The site on bacterial spermine/spermidine acetyltransferase posed a mixed chemical problem. Its helices presented hydrophobic side chains among arginines, a lysine and small hydroxyl groups, next to a glycine-rich loop. A binder had to cover the oily patches without stranding the polar groups away from water.

Target sequence: MQISVGTPEFVRYRAAQLYDVAFGSKLALAVPDEKQRIDMLAKGFVLEHSIAAITNGELVGLAGFPTPDGSLTSGIGYRSLLSDFGFLGGNRAALVFSVYDRESRKGELLMDGIVVDASCRGQGIGTQLFSSLIKLAIERGYSTIRLDVIDTNPAARRLYERLGFVATKTERFEFLRWLLGFGASTTMIYSLQSSDP

Starting nanobody (VHH) sequence: QVQLQESGGGLVQAGGSLRLSCAASGNTSSNNFMGWYRQAPGKEREFVAGILDGITFYADSVKGRFTISRDNAKNTVYLQMNSLKPEDTAVYYCAAFDLDDYLEYWGQGTQVTVSS

Backbone model:
Amino acid sequence: MQISVGTPEFVRYRAAQLYDVAFGSKLALAVPDEKQRIDMLAKGFVLEHSIAAITNGELVGLAGFPTPDGSLTSGIGYRSLLSDFGFLGGNRAALVFSVYDRESRKGELLMDGIVVDASCRGQGIGTQLFSSLIKLAIERGYSTIRLDVIDTNPAARRLYERLGFVATKTERFEFLRWLLGFGASTTMIYSLQSSDP
Amino acid sequence: QVQLQESGGGLVQAGGSLRLSCAASGNTSSNNFMGWYRQAPGKEREFVAGILDGITFYADSVKGRFTISRDNAKNTVYLQMNSLKPEDTAVYYCAAFDLDDYLEYWGQGTQVTVSS
Repeated sequence: MQISVGTPEFVRYRAAQLYDVAFGSKLALAVPDEKQRIDMLAKGFVLEHSIAAITNGELVGLAGFPTPDGSLTSGIGYRSLLSDFGFLGGNRAALVFSVYDRESRKGELLMDGIVVDASCRGQGIGTQLFSSLIKLAIERGYSTIRLDVIDTNPAARRLYERLGFVATKTERFEFLRWLLGFGASTTMIYSLQSSDP
Repeated sequence: QVQLQESGGGLVQAGGSLRLSCAASGNTSSNNFMGWYRQAPGKEREFVAGILDGITFYADSVKGRFTISRDNAKNTVYLQMNSLKPEDTAVYYCAAFDLDDYLEYWGQGTQVTVSS
């Protein structure tokens, strides 16, 4: 298994397919056609804002990390969403993306979720992607890693707490649960400060 | 399906040392996060030390005294505990975490008792 900081171009479409497994259901109301949705993602990906796990030339895992310069999905413009999916569908998609499109604070690496190919789970791919994000954060001089966990995934929250992440803030929007599929998001922070030589 | 077995616990005088071992078996990926947690009587289970792909993590209360290490060939994680204090008395649990499915695997625990 090879980890690549910056997803290689030759797996661009496979990255969009894999991303759609994790997030496509949130966009399905706006873009029910799976091929159109994956094509949009593939065209809009800024691959340098991601880490890929590749085995035998196949993409098996993907993680996004937004920076002040952009995110994995920042090539998907608001007007493109409206043009491709209409006013209602485009705005619904934009709302979903805006929930995940958060600016990094100074000294903080924001971590998007980790996606592992379902057929490859149990092989430590998610752990290797997470390890690579930690190494990247240290290498680039970040002092913290931040992630957000939605209320419908308590297993993830419990696991990140075990890893030393500390919950700092929970934002609640129960009135939007019918639209988003979740009603709260908790910000979790991990400090990277170490006295290592 | 990971199975964890701790060993190396026991009774030791304050200032002494112990080495705990945690052997992993079953669907054992060497890529999992592995760590040590402890629970003293009447207290909540707390993080002690962890290891992820060579990166080590320590609770402040054990930094400089405890060292975590991993032997990938044996699928075994070790906790070297030096300069032990009575406050270190607890049941020590080994854990492994699978980030692909957010699964937790725990051992049955090994007792460490530090007498004054």

All structures and binding effects described here were computed, not measured. Residues are numbered sequentially along each chain, not by an antibody scheme. Each design was made from the best one so far, called the reference, and compared with it.

## Design 1: D53->R

The call for D53->R in CDR2 was that predicted binding went down. The aspartate had hydrogen-bonded to target S131 and formed a salt bridge with K135. Arginine could not be placed reliably, so its contacts were unknown, though a positive charge near that lysine was a plausible liability. The starting nanobody remained the reference.

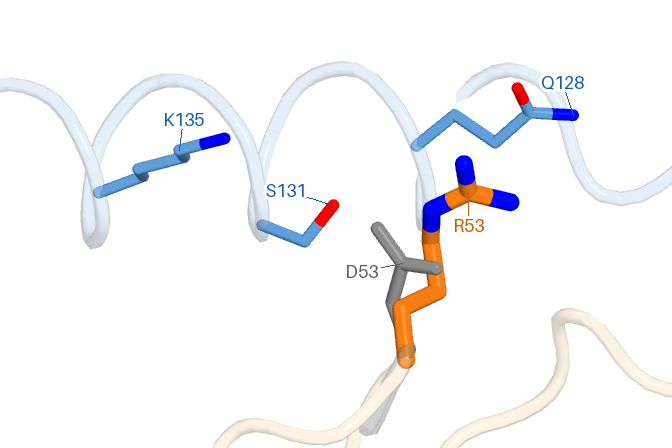
D53->R near target Q128, S131 and K135, with the old side chain in gray, the new one in orange and target residues in blue. In every panel, a dashed line is a polar contact in that particular model; a bond that most other predictions lack is treated as absent in the text.

## Design 2: L99->W

For L99->W in CDR3, modelled binding deteriorated relative to the reference. Leucine had rested against target G126, T127, F130 and L159. Tryptophan gave up G126 and reached Y160 and L163, but binder D101 lost its salt bridge to target R121, and binder Y102 lost contact with target Y160. The bulky ring seemed to gain its contacts at its neighbours' expense, and leucine stayed.

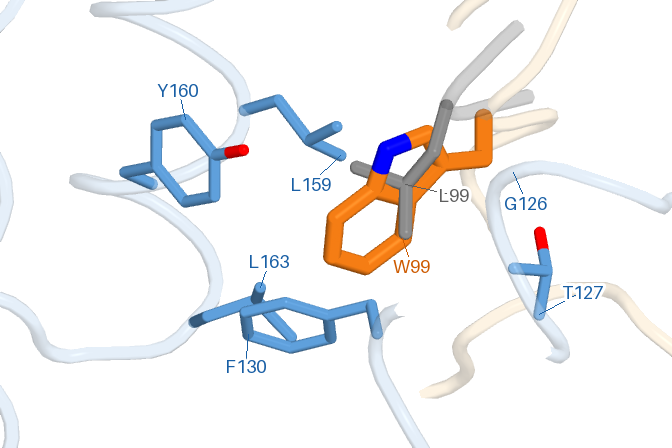
L99->W among target G126, T127, F130, L159, Y160 and L163.

## Design 3: L52->H

Following L52->H in CDR2, the complex was predicted to show impaired binding. Leucine had touched target T127, F130 and S131. Histidine added a hydrogen bond to S131 but no longer reached F130. The new bond apparently did not pay for putting a polar ring in a partly hydrophobic spot, and the mutation was dropped.

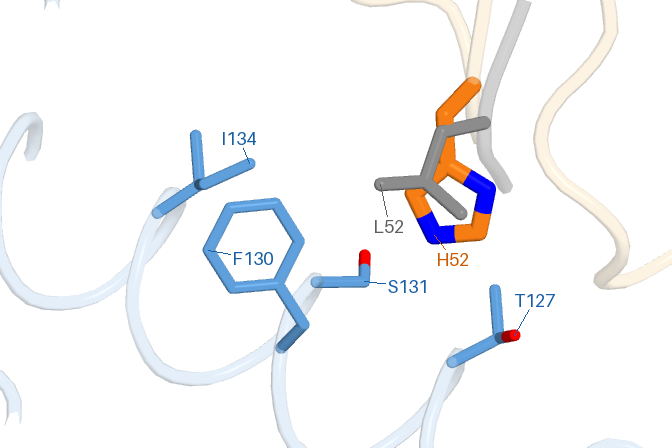
L52->H beside target T127, F130, S131 and I134.

## Design 4: D100->W

The call for D100->W in CDR3 was a steep fall in predicted binding. Aspartate had fitted against target V116 and R121 while hydrogen-bonding to the backbone of G122 and G126. Tryptophan had no well-defined placement. A small carboxylate suits the backbone NH groups of a glycine-rich loop, and a large indole probably could not stand in for it. D100 was retained.

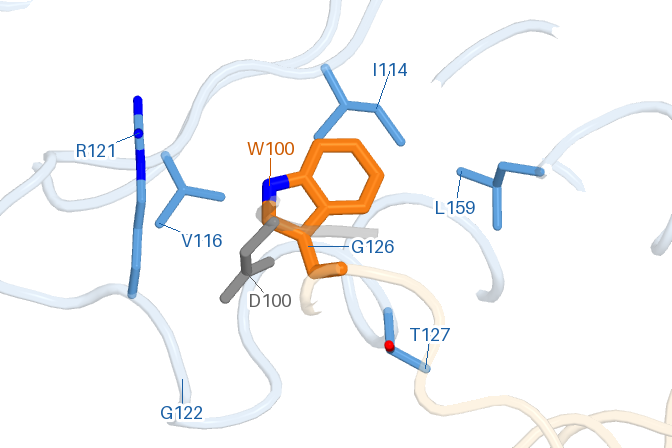
D100->W with target V116, R121, G122 and G126.

## Design 5: L52->Y

With L52->Y, computed binding deteriorated against the reference. Like histidine, tyrosine kept target T127 and S131 but lost F130. Gains elsewhere, including a hydrogen bond from binder D100 to the backbone of target Q123, did not compensate. A flat ring seemed a poorer fit here than a branched aliphatic chain, and leucine remained.

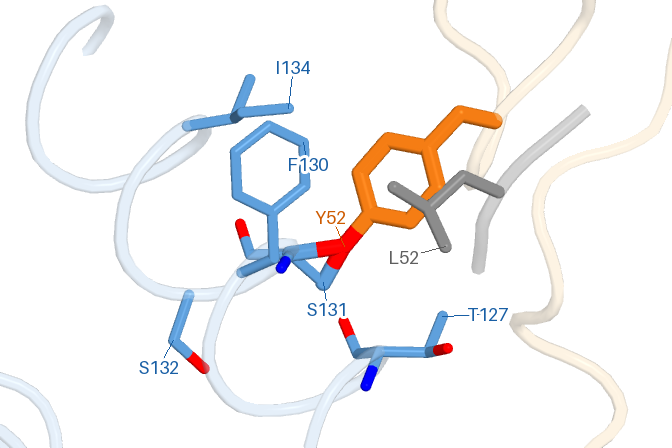
L52->Y near target T127, F130, S131 and I134.

## Design 6: I55->F

Following I55->F in CDR2, the modelled complex showed improved binding. Isoleucine had lain against target I134 and K135. Phenylalanine preserved both contacts and extended to P197, the last residue of the target chain. Its broader face probably covered more nonpolar surface, which both a proline ring and a lysine's hydrocarbon stem can offer. This design became the reference.

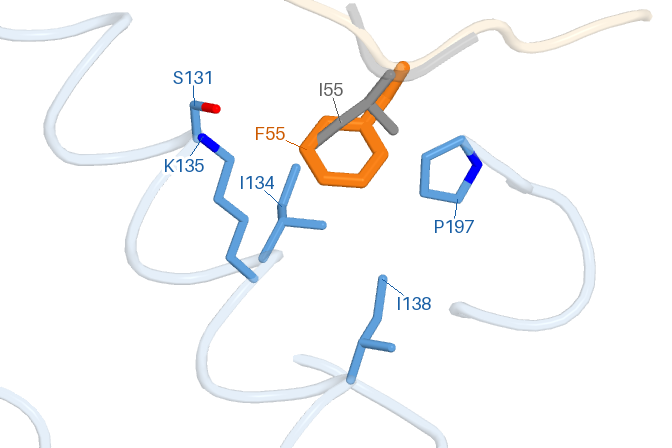
I55->F alongside target I134, K135 and P197.

## Design 7: Y102->K

For Y102->K in CDR3, the prediction was that binding fell sharply. Tyrosine had spanned target A155, A156, L159 and Y160, whereas lysine touched only L159. Although a few contacts formed elsewhere, the salt bridge from binder D101 to target R121 was among those lost. A thin, charged chain was presumably a poor cover for this hydrophobic stretch of helix, and it was not kept.

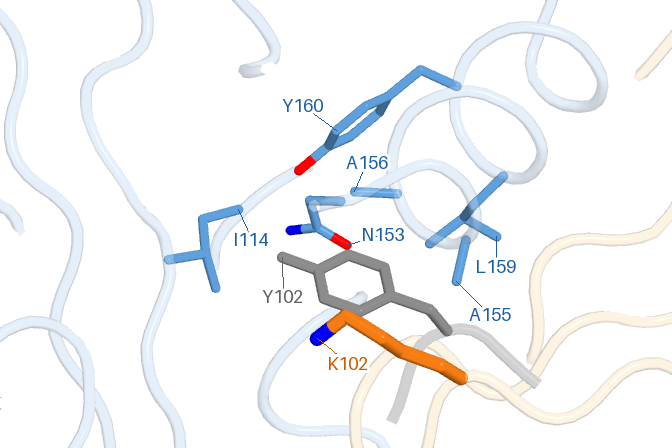
Y102->K facing target A155, A156, L159 and Y160.

## Design 8: E104->W

With E104->W in CDR3, expected binding deteriorated greatly relative to the reference. Glutamate had formed salt bridges with target R158 and R162. The position of tryptophan was uncertain, but a neutral ring could not have replaced those charge pairs, which likely explained much of the loss. Glutamate stayed.

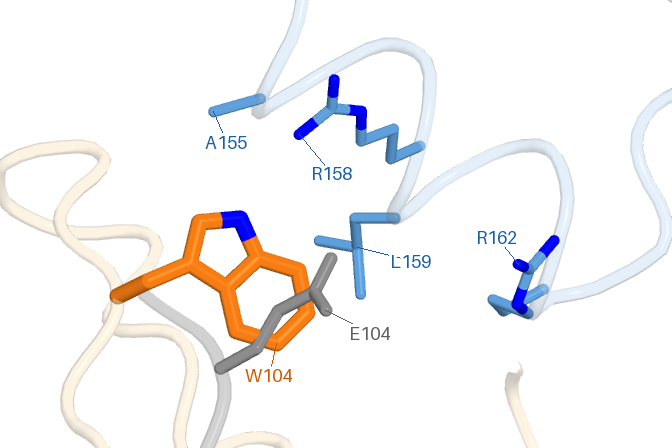
E104->W near target R158, L159 and R162.

## Design 9: D53->Q

After D53->Q, the complex showed impaired binding in the prediction. Both side chains touched and hydrogen-bonded to target S131, and the current reference already lacked the salt bridge to K135, so direct contacts did not explain the decline. Removing a negative charge near that lysine may have mattered, as may the lost contact between binder F55 and target P197. Aspartate was kept.

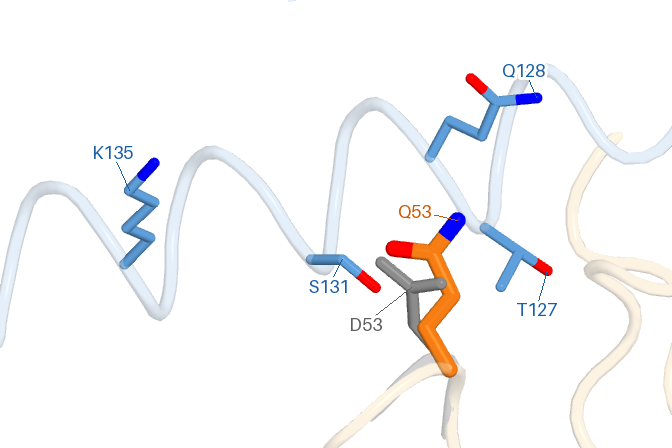
D53->Q beside target T127, Q128, S131 and K135.

## Design 10: F57->Y

The call for F57->Y in CDR2 was that predicted binding went up. Phenylalanine had leaned on target Y190 and S195. Tyrosine instead hydrogen-bonded to the backbone of target R162, while binder framework residue Y37 lost its own bond there. In CDR1, N32 gained a hydrogen bond to the backbone of target G124, and F33 reached target T127 and R162.

The added hydroxyl may thus have helped both directly and by reseating the binder. This design, carrying F55 and Y57, became the reference.

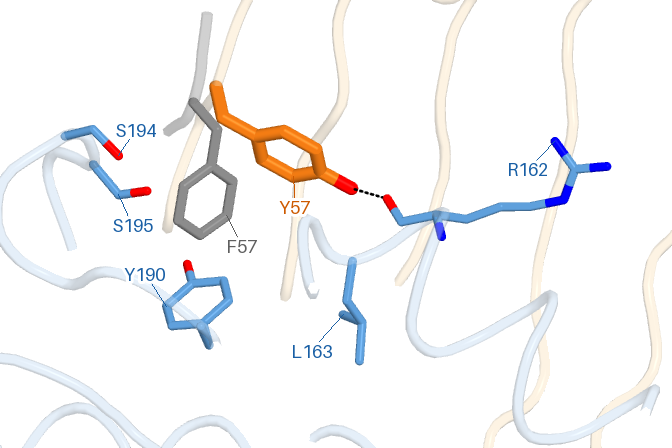
F57->Y with target R162, L163, Y190 and S195.

## Design 11: Y102->F

For Y102->F, computed binding persisted about unchanged. Phenylalanine kept target A155, A156 and L159 but lost Y160, while binder S29 gained a hydrogen bond to the backbone of target G122. Set beside the lysine result, this suggested that the ring mattered much more than its hydroxyl. The reference kept tyrosine.

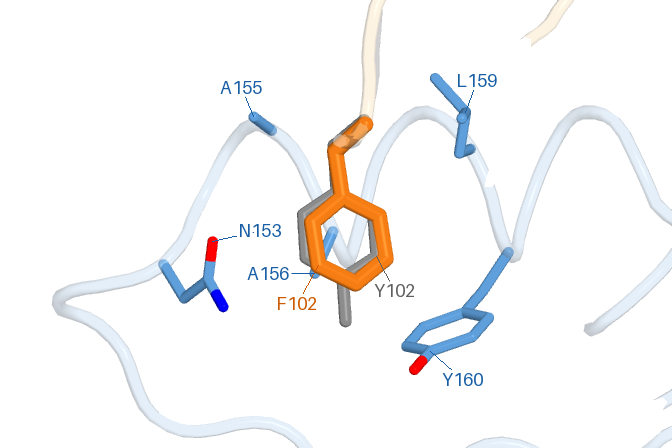
Y102->F against target A155, A156, L159 and Y160.

## Design 12: L52->V

Following L52->V, the modelled complex showed essentially unchanged binding. In this reference, leucine touched target T127, F130 and L163. The shorter valine reached only L163, and binder S29 again bonded to the backbone of target G122. Contact with F130 was therefore dispensable, so its loss alone was unlikely to explain the histidine and tyrosine results. Valine was not adopted.

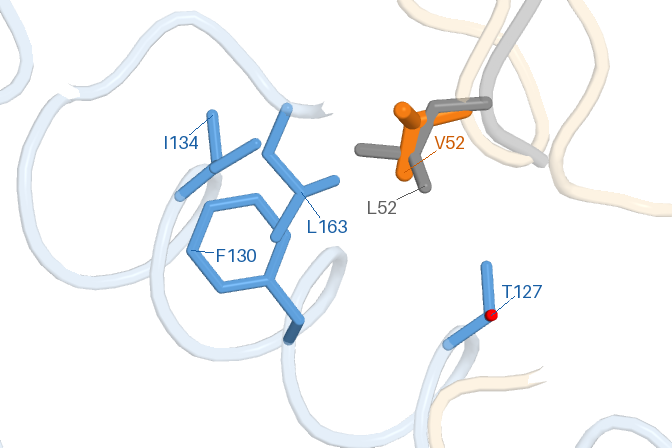
L52->V near target T127, F130, I134 and L163.

## Design 13: D100->L

The verdict on D100->L was that predicted binding dropped steeply. Leucine still touched target V116 and R121 and lay against G126, but the hydrogen bonds to the G122 and G126 backbone vanished. Because leucine is close to aspartate in shape, this pointed to lost polar chemistry more clearly than tryptophan had. Aspartate remained.

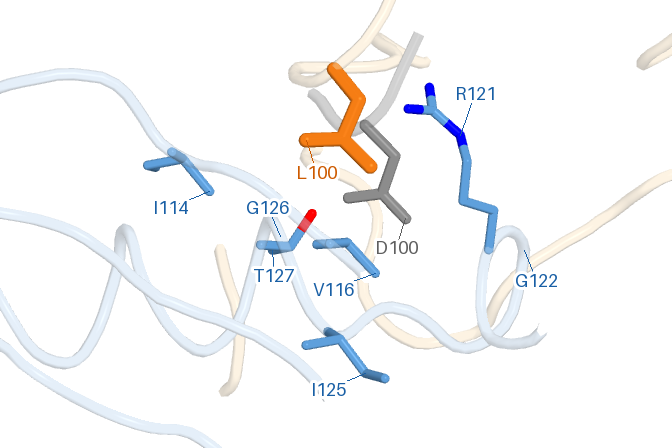
D100->L among target V116, R121, G122 and G126.

## Design 14: L52->S

With L52->S, modelled binding deteriorated severely against the reference. Serine exchanged leucine's contacts with target T127, F130 and L163 for a hydrogen bond to S131. Among other shifts, binder D53 lost its own bond to that same serine. Unlike valine, the new side chain offered almost no hydrophobic surface, which probably accounted for the difference. The mutation was discarded.

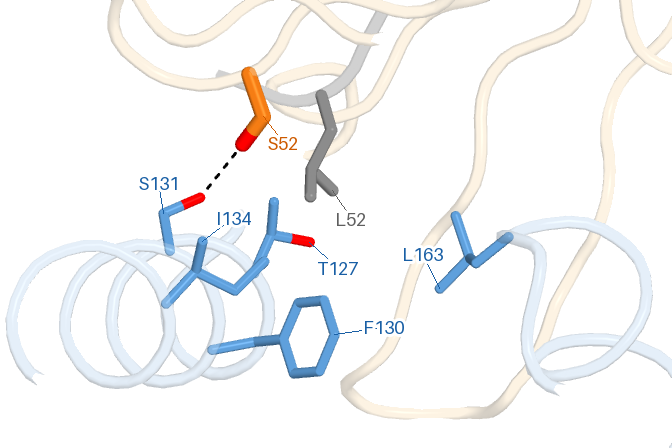
L52->S beside target T127, F130, S131 and L163.

## Design 15: L52->I

After L52->I, the complex was expected to bind about as before. Isoleucine held target F130 and L163 while losing T127, and binder E104 regained a salt bridge to target R158. The result fitted a position that accepted branched aliphatic chains more readily than rings or a small polar group. The reference did not change.

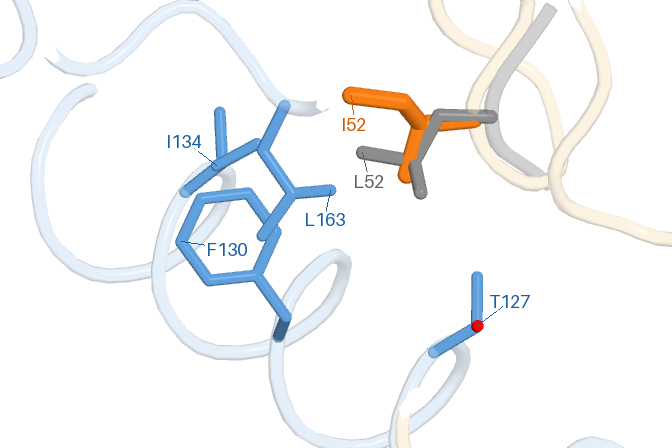
L52->I with target T127, F130, I134 and L163.

## Design 16: F33->H

The call for F33->H in CDR1 was that computed binding went down. Phenylalanine had touched target T127, R162 and L163, and histidine retained only L163. Binder N32 also lost its hydrogen bond to the backbone of target G124. Histidine seemed to surrender packing without forming a hydrogen bond of its own to the target, and F33 stayed.

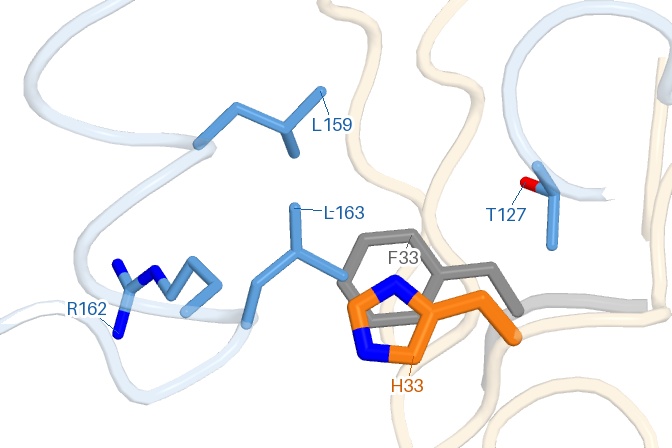
F33->H near target T127, R162 and L163.

## Design 17: F33->N

For F33->N, predicted binding held roughly level with the reference. Asparagine lost target R162 and L163 but kept T127 and hydrogen-bonded to it. The bond to the target R162 backbone passed from binder Y57 back to Y37. The new bond to T127, which histidine had not made, may have offset the lost packing. The mutation was not carried forward.

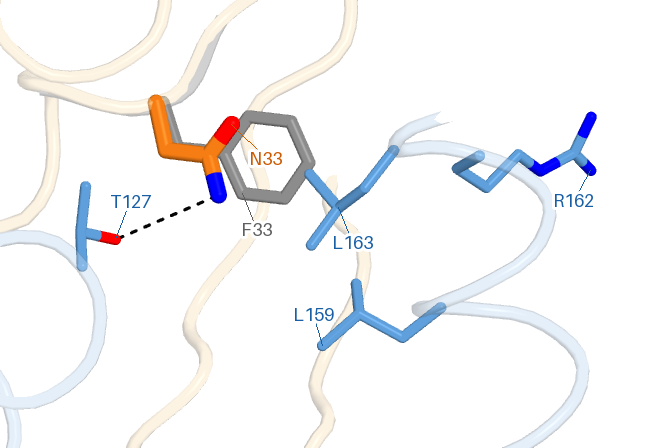
F33->N beside target T127, R162 and L163.

## The resulting binder and what the site favored

Design 10 was the best overall, combining I55->F and F57->Y. Its predicted binding was far better than that of the starting nanobody, although its modelled interface was only moderately confident.

Final sequence: QVQLQESGGGLVQAGGSLRLSCAASGNTSSNNFMGWYRQAPGKEREFVAGILDGFTYYADSVKGRFTISRDNAKNTVYLQMNSLKPEDTAVYYCAAFDLDDYLEYWGQGTQVTVSS

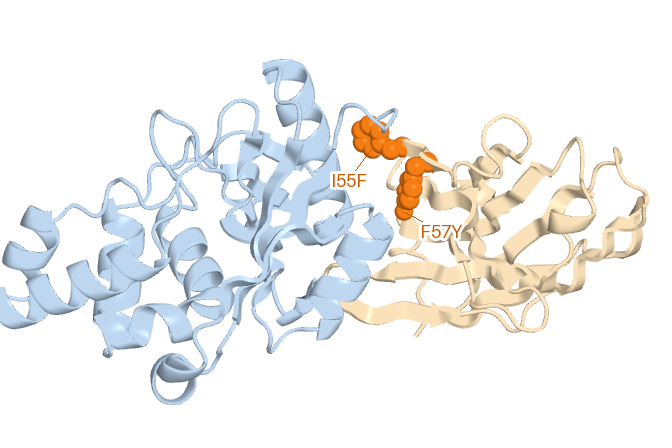
The whole final complex, with the target in pale blue, the binder in pale orange and the changed side chains, F55 and Y57, as orange spheres.

The predictions favored a CDR3 that combined acidic groups with hydrophobic cover. Binder D100 hydrogen-bonded to the backbone of the target's glycine-rich stretch, binder E104 paired with target R162, and an aromatic ring at binder position 102, either tyrosine or phenylalanine, covered target A155, A156 and L159. Binder D101 also paired with target R121, though it was never mutated. At binder position 99, leucine fared better than tryptophan.

In CDR2, the predictions favored a branched aliphatic residue at 52, aspartate at 53, phenylalanine at 55 over target I134 and K135, and tyrosine at 57 within reach of the target R162 backbone. Position 33 in CDR1 accepted either phenylalanine's packing or asparagine's hydrogen bond, but fared worse with histidine.

The largest predicted penalties, and so the changes most worth avoiding in the binder, came from hydrophobic replacements for D100 or E104, lysine at 102 and serine at 52. Rings at 52 and arginine or glutamine at 53 were also disfavored. Across this site, the predictions rewarded extra bulk or a new hydrogen bond only where the acidic anchors and the central hydrophobic packing were preserved.